# Mutating a minibinder against a cyclic nucleotide-binding domain protein

The target is a cyclic nucleotide-binding domain-containing protein from Verrucomicrobiales.

Target sequence: MASLTPLLANFGANELQLLSSYGDSRAHEPGDIIIKQGDENENLFLVLRGQIEVLQEVDGELKRVALLESGDSLGEVSVFDPGPASATVRSVNNSEVWLISKDSLDRLHTANSKVAYRLLKRIATCLSHRLRTMNDKFVDLANR

Starting binder: MSFFDEDDMSLEEWEEFLKKAEEVEKEAKKGKLPSWFNLEEFEKFLKFLKKFREKYVLPALKQ

Predicted starting complex, target first:
């Protein structure tokens, strides 16, 4: 059973069992490539423990654009629109992720729409906070 | 009352936020961006939120 992440802290035992029956947990060692930029990705990932870096190739060089840890998600768009990954995702230290494909999440939604909704709502909360920060900084710059 | 588990945003406030984010996206596409503004990341997160709204939020409000 994967360690609880803050994202899943309010889920009950039955809800966690449903998530684990539709998705998978995987452990990674430092330097493991979890997603390679350009490769097809159909999975949503949740970071359960450890640190994971997001890298984008800019002019032939990999640049870290994010550092993720327990409670963070990645590949979120894939639950709606699977496609080529926009970034490389690499484990920084010993880490564990939980993943679920779009097809599996759609099956979970059919079987228990409330649990699928709760999962995606937690992710939407996190993304809304991040996007609001970017909005505020952009608007401040535009008013200068 | 709160749309999210946190008490900082109602559904109405969240939808207003999405509209503002769309305006920021349009404005960001018109010109040179500061180095800290990652347009690709912004569009990705906004796309997720809009699709989440359409697939999960709007149907739930209907029933």
């Amino acid at each position: 059973m994967a360690s609880l992440t803050p994202l899943l802290a309010n889920f009950g035992a039955n809800e966690l069992q449903l998530l684990s029956s539709y998705g998978d947990s995987r452990a990674h060692e430092p330097g493991d490539i979890i997603i390679k930029q350009g490769d097809e990705n159909e999975n949503l990932f949740l970071v359960l423990r450890g640190q994971i870096e997001v890298l984008q190739e800019v002019d032939g060089e990999l640049k870290r654009v994010a550092l993720l840890e327990s409670g963070d998600s990645l590949g979120e768009v894939s639950v709606f629109d699977p496609g080529p990954a926009s970034a490389t995702v690499r484990s920084v230290n010993n880490s564990e992720v939980w993943l679920i494909s779009k097809d599996s999440l759609d099956r979970l939604h059919t079987a228990n729409s409330k649990v699928a909704y709760r999962l995606l709502k937690r992710i939407a909360t996190c993304l809304s906070h991040r996007l609001r920060t970017m909005n505020d900084k952009f608007v401040d710059l535009a008013n200068r | 009352m709160s749309f999210f588990d946190e008490d900082d945003m109602s559904l109405e406030e969240w939808e207003e936020f999405l509209k503002k984010a769309e305006e920021v996206e349009k404005e960001a596409k018109k010109g040179k961006l500061p180095s800290w503004f990652n347009l690709e990341e912004f569009e990705k997160f906004l796309k997720f939120l809009k699709k989440f709204r359409e697939k999960y939020v709007l149907p739930a409000l209907k029933q």

All structures and binding changes here are computed by a predictive model rather than measured.

## The start of helix 2

Per the model, the binder mutations F42Y/F45E probably enhance recognition of the target. Y42 keeps the old ring's packing against target L131 and M134 and now hydrogen-bonds to target N135. E45 still lies against target L127 and L131, but forms a salt bridge with target R130, which the phenylalanine merely leaned on. Matching polar partners seems to outweigh the nearby like charge of target E76, though we cannot divide the credit between the mutations. This design becomes the parent.

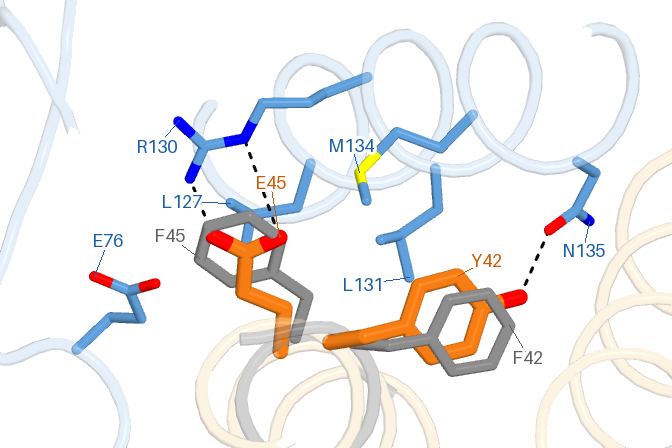
F42Y/F45E beside target E76, L127, R130, L131, M134 and N135, with old side chains gray, new ones orange and target residues blue. The close-ups each come from a single predicted structure, whose polar contacts are dashed; the discussion ignores those that don't recur across predictions.

## The N-terminus, helix 1 and the connecting loop

The S2F variant is predicted to bind about as strongly as the parent. Neither serine nor phenylalanine settles against the target at this loop position, so the added ring apparently has nothing to bury itself against. We keep S2.

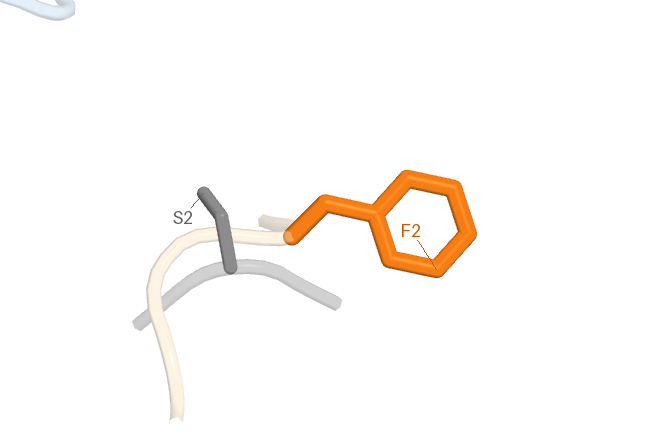
S2F, with no target residue near enough to draw.

For W14S/F37M, the predicted effect on binding is unfavorable. Binder W14 hydrogen-bonds to target S128, whereas the short serine makes no lasting contact. M37 still meets target M134 and F138, but with a flexible chain in place of a flat ring. Either change could be responsible, and neither is kept.

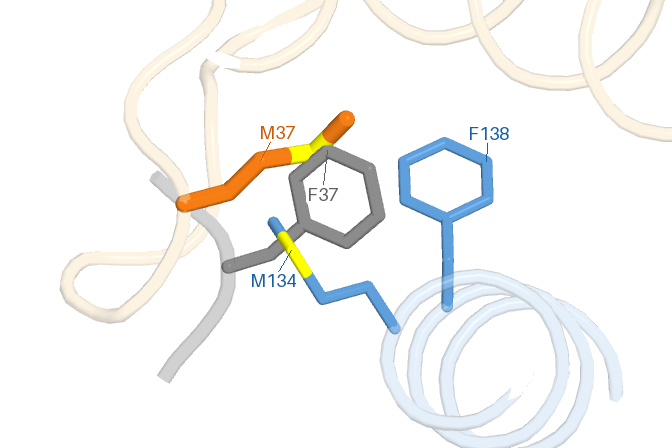
F37M with target M134 and F138.

In the model, E13Q/F17Y probably impairs recognition severely. Binder position 13 has no stable target contact as either residue. Y17 retains the packing on target S128, L131 and R132 and adds hydrogen bonds to the target backbone, but binder M9 and W14 lose their hold on the same patch. Accommodating the hydroxyl may cost more than its bonds return. The parent stays.

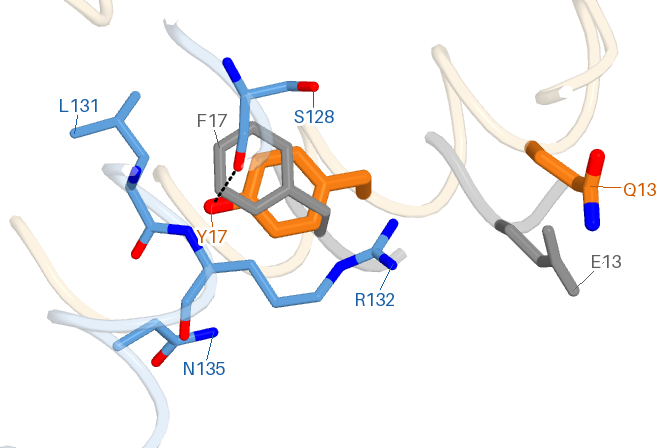
E13Q/F17Y with target S128, L131, R132 and N135.

## The hydrophobic face of helix 2

The L49R/F52M/Y56M variant is expected to bind far less strongly than the parent. Binder L49 normally rests on target A124 and L127, while F52 and Y56 cover a patch around target F80, Y117 and L120. The mutant docks differently, with R49 hydrogen-bonding to target N10 and the backbone of P6, and neither methionine engaged. Adding a charge while removing aromatic rings plausibly spoils this nonpolar face, and the design is dropped.

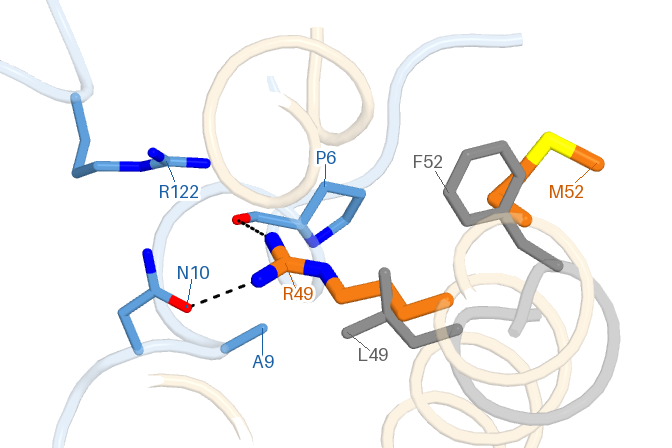
L49R and F52M with target P6, A9, N10 and R122, the old binder overlaid on the new pose.

## Around the connecting loop

The computed effect of K20N/P34L/F37I on binding is unfavorable. Binder K20 only grazes the target, and N20 loses even that. L34 gives up the proline's contact with target L141, and I37 meets target V65 instead of M134 and F138. Binder W36 also leaves target F138, suggesting that the loop has slipped off its site. None of these mutations is kept.

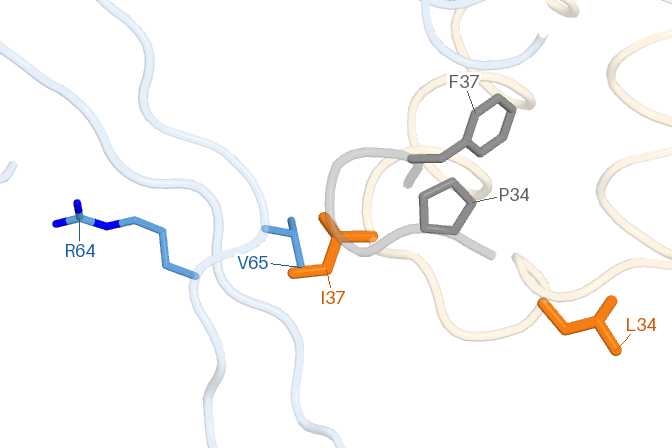
P34L and F37I with target R64 and V65, the old binder overlaid on the new pose.

According to the model, F37I/N38A probably impairs recognition. I37 again leaves target M134 and F138, and binder W36 loses target K137 and F138. The alanine removes only the asparagine's glancing contacts with target Q56 and V65. F37 is not changed alone in any of these designs, but their shared direction suggests that its ring helps seat the loop. The parent stands.

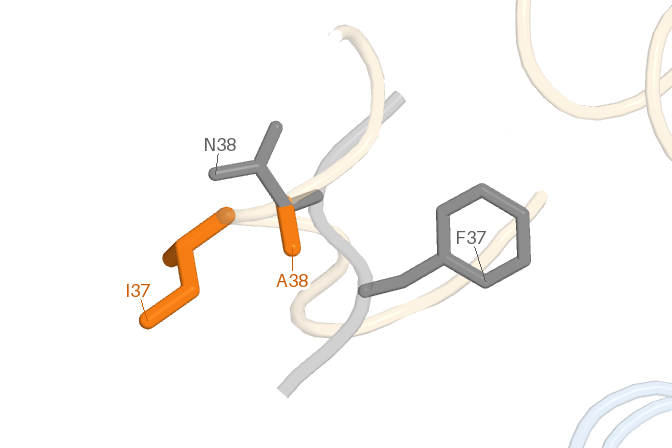
F37I/N38A, the old binder overlaid on the new pose, with no target residue near enough to draw.

## Along helix 2

The K44P/L46V variant seems, in the model, to bind about as strongly as the parent. Proline loses the lysine's hydrogen bond to target S86 and only brushes target V77, while binder position 46 skims target L131 either way. These contacts appear dispensable, and proline may be tolerated because it falls early in the helix. Neither mutation is carried forward.

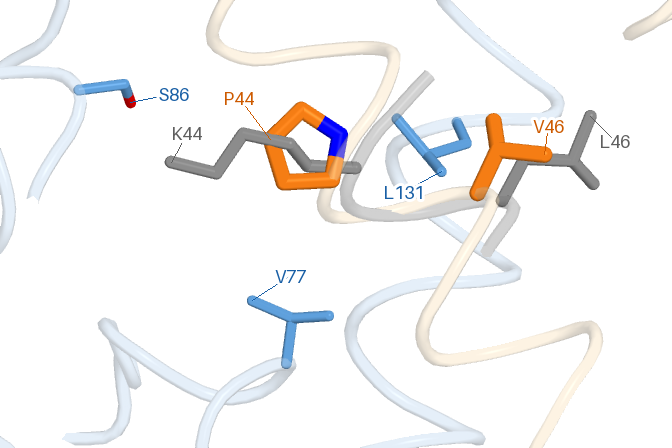
K44P/L46V with target V77, S86 and L131.

For Y56V, the modelled effect on binding is unfavorable. The tyrosine spans target F80, H109, Y117 and L120 and hydrogen-bonds to H109, while valine reaches only Y117. A short, branched side chain presumably cannot cover this broad, largely aromatic patch, so binder Y56 stays.

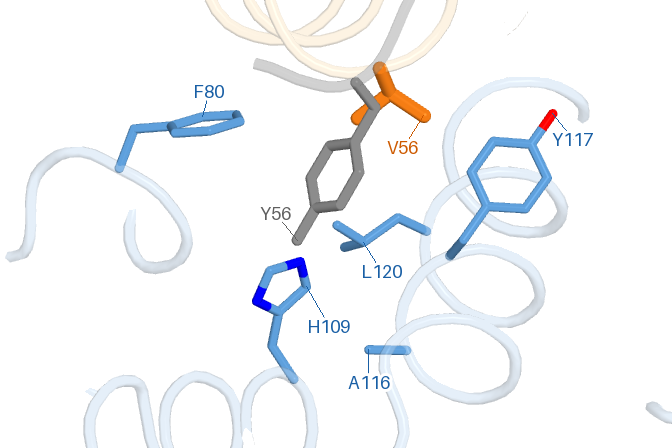
Y56V with target F80, H109, A116, Y117 and L120.

## The middle of helix 1

Per the model, F17Y alone probably impairs recognition. The tyrosine hydrogen-bonds to the backbone of target L131 and R132, but its packing shifts from target S128 toward N135, and binder M9 also loses target S128. This isolates the hydroxyl as a liability, perhaps because the site prefers a purely nonpolar group. The contacts do not clearly explain why the penalty is larger alongside E13Q. We keep F17.

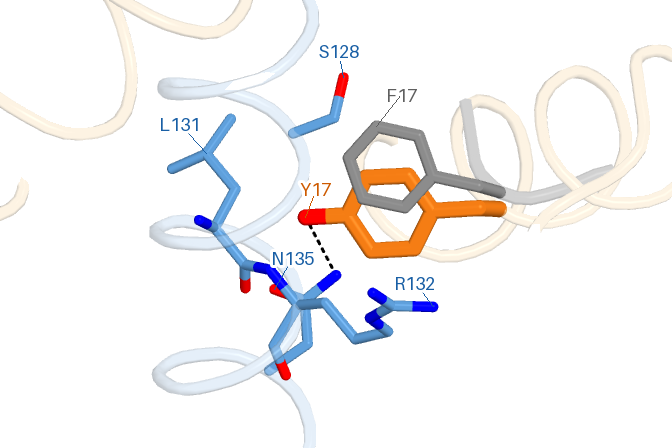
F17Y with target S128, L131, R132 and N135.

The F17L/A21G variant is predicted to bind about as well as the parent. Leucine covers target S128, L131 and R132 as phenylalanine does, so binder position 17 seems to need hydrophobic bulk more than aromaticity. Glycine, like alanine, hardly reaches target N135. The parent is unchanged.

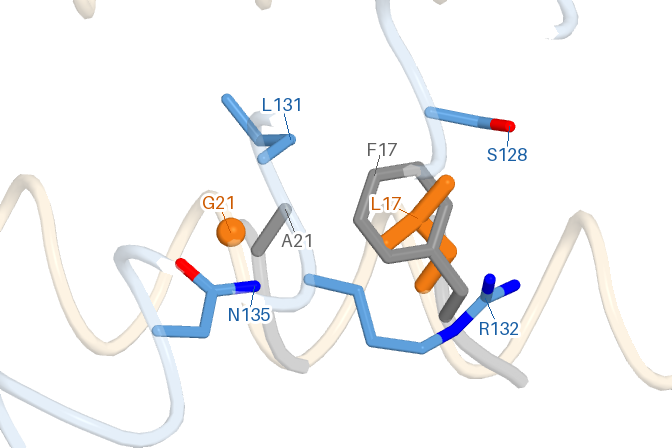
F17L/A21G with target S128, L131, R132 and N135.

## The core of the interface

The predicted effect of F48W on binding is favorable. Binder F48 sits in a mostly hydrophobic pocket formed by target E76, V77, F80, L120, I123, A124 and L127. Tryptophan keeps most of that packing, giving up V77 and L120, and its indole NH bonds to the backbone of target E76. The pocket probably suits a large ring that brings its own donor. Nearby, binder K51 gains a salt bridge with target D81. This design is the new parent.

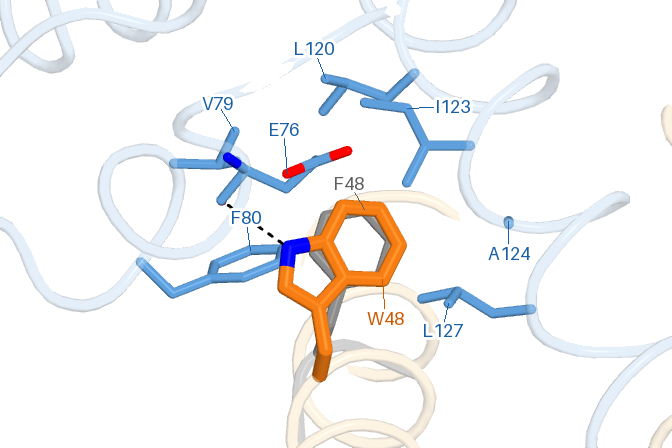
F48W with target E76, V79, F80, L120, I123, A124 and L127.

In the model, V24H/L49M/Y56L probably impairs recognition greatly. In the parent, V24 lies on target N135 and F138, L49 on target A124 and L127, and Y56 in the patch around target F80 and Y117. The mutant cannot be placed reliably, so there are no new contacts to interpret. Losing the ring at 56 may contribute, as with Y56V, but the blame cannot be assigned. The design is discarded.

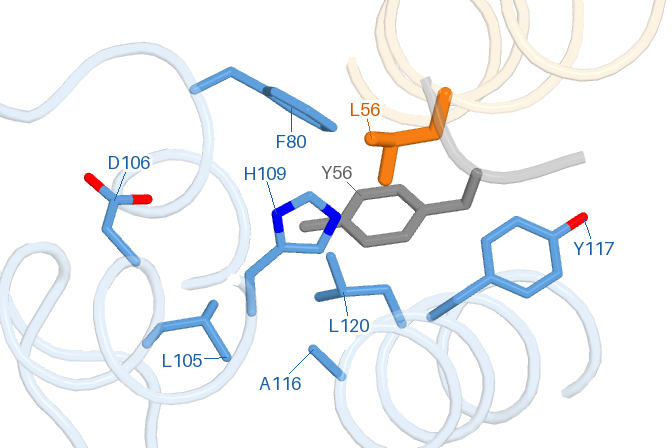
Y56L with target F80, L105, D106, H109, A116, Y117 and L120.

## The N-terminal loop and the helical faces

The F3Y/D7N variant is expected to bind about as strongly as the parent. Y3 keeps its packing and main-chain hydrogen bond with target Y117 and adds a main-chain bond to target K121, while N7 loses the aspartate's salt bridge to that lysine. The changes may cancel, or both may matter little. The parent is retained.

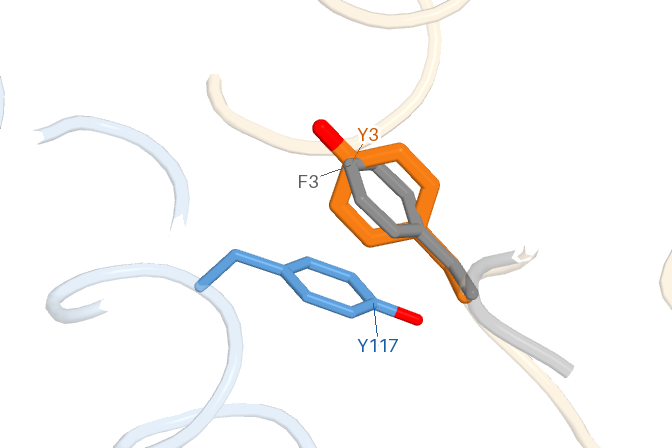
F3Y with target Y117.

For L49N, the computed effect on binding is strongly unfavorable. Asparagine still touches target L127 and hydrogen-bonds to target S128, but it leaves target A124. Binder W48 also loses its bond to the target E76 backbone, and binder D7 and W14 lose their polar contacts. An amide is probably costly to bury here and too small to replace the leucine's packing. L49 stays.

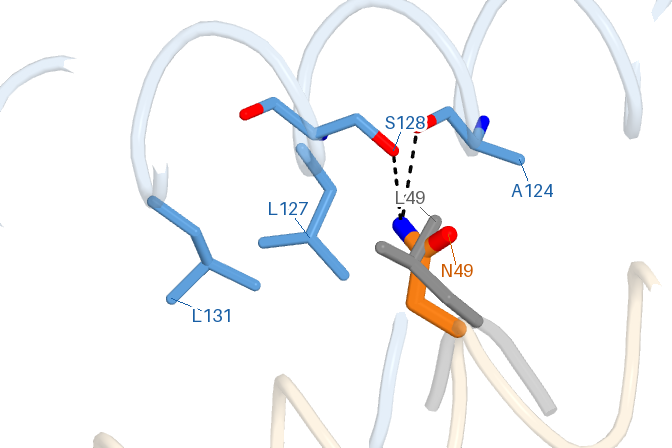
L49N with target A124, L127, S128 and L131.

Per the model, M1Q/F3Y/A21S probably enhances recognition. Y3 now extends beyond target Y117 to S113 and K114, bonding to the S113 backbone, while Q1, in place of an unengaged methionine, just brushes target K114. The rest of the loop engages too: the binder S2 backbone bonds to target K114, binder F4 meets target Y117, and binder D5 pairs with target K121. On helix 1, S21 turns the alanine's faint contact with target N135 into a hydrogen bond. Since F3Y brings no gain alongside D7N, we cannot simply credit the tyrosine. The mutations go forward together as the new parent.

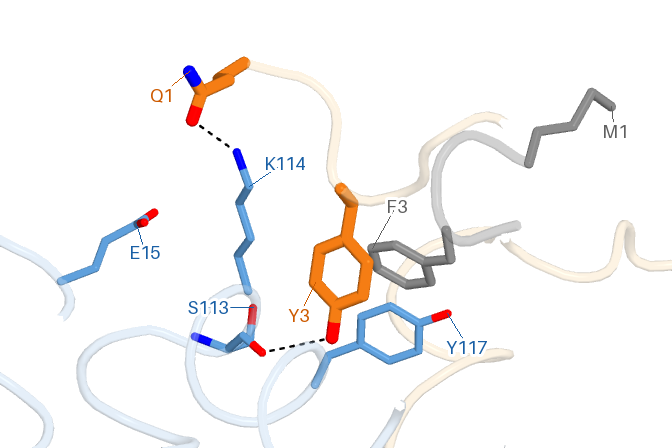
M1Q and F3Y with target E15, S113, K114 and Y117, the old binder overlaid on the new pose.

The S21R variant is predicted to bind far less strongly than the parent. Arginine loses the hydrogen bond to target N135 and scarcely touches it. On either side, binder F17 loses target R132 and binder A28 loses target F138. With glycine, alanine and serine all accommodated, the likely problem is a long, charged side chain disturbing how helix 1 sits. We keep S21.

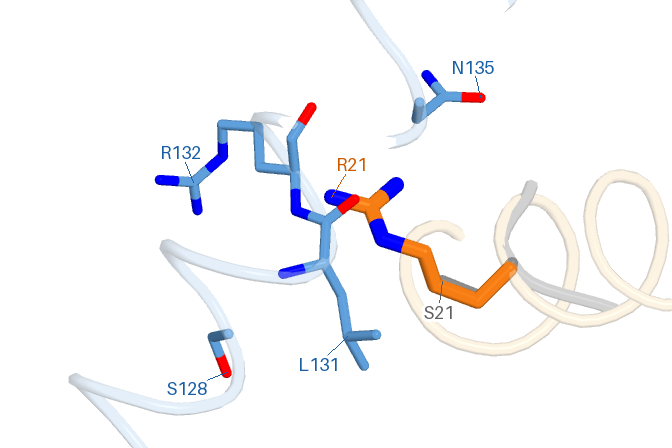
S21R with target S128, L131, R132 and N135.

The modelled effect of M9T/E27L on binding is unfavorable. Binder M9 lightly touches target S128 and R132, and threonine grazes only R132. Binder E27 rests against target F138, which leucine hardly reaches despite being more hydrophobic. The N-terminal loop also loses contacts with target S113, K114 and K121. Either mutation could be the cause, and neither is kept.

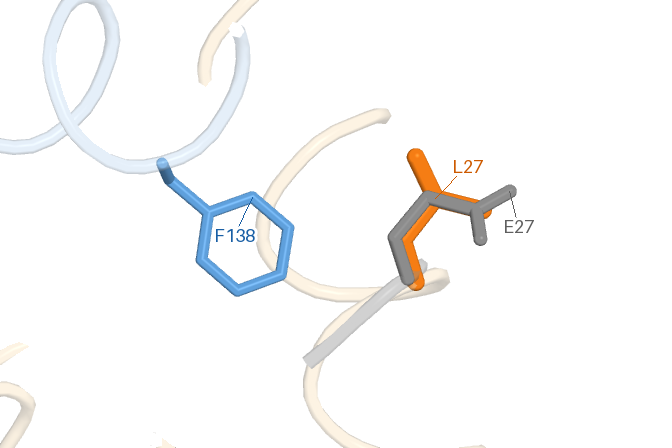
E27L with target F138.

## The whole interface

The best design overall carries M1Q/F3Y/A21S/F42Y/F45E/F48W. It is predicted to bind far better than the starting binder, and its interface is modelled with confidence.

Final binder: QSYFDEDDMSLEEWEEFLKKSEEVEKEAKKGKLPSWFNLEEYEKELKWLKKFREKYVLPALKQ

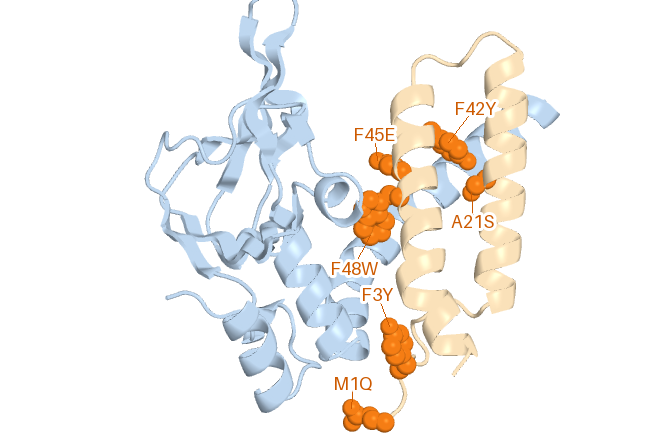
The final complex, with the target pale blue, the binder pale orange and side chains that differ from the start as orange spheres.

The predictions favor a hydrophobic core on binder helix 2. Position 48 does best with tryptophan, which packs between target F80 and L127 while bonding to the E76 backbone. Position 49 favors leucine against target A124 and L127, and position 56 favors tyrosine across target F80, H109 and Y117. Binder F52 shares that patch, though it is never tested alone. At the core's edge, the model prefers matched polar groups, with binder Y42 facing target N135 and binder E45 facing target R130.

On helix 1, the predictions favor a nonpolar phenylalanine or leucine at 17 and a small residue at 21, where serine can bond to target N135. The loops appear to secure the ends of the site: binder W36 and F37 cover target M134 and F138, while binder Y3, D5 and D8 engage the target from S113 to K121.

The changes to avoid, by these predictions, are a polar residue at 49, loss of the ring at 56 and probably at 37, tyrosine at 17, and arginine at 21. An added hydrogen bond is not enough in itself: it accompanies predicted gains where the surrounding packing largely survives, and losses where that packing is displaced.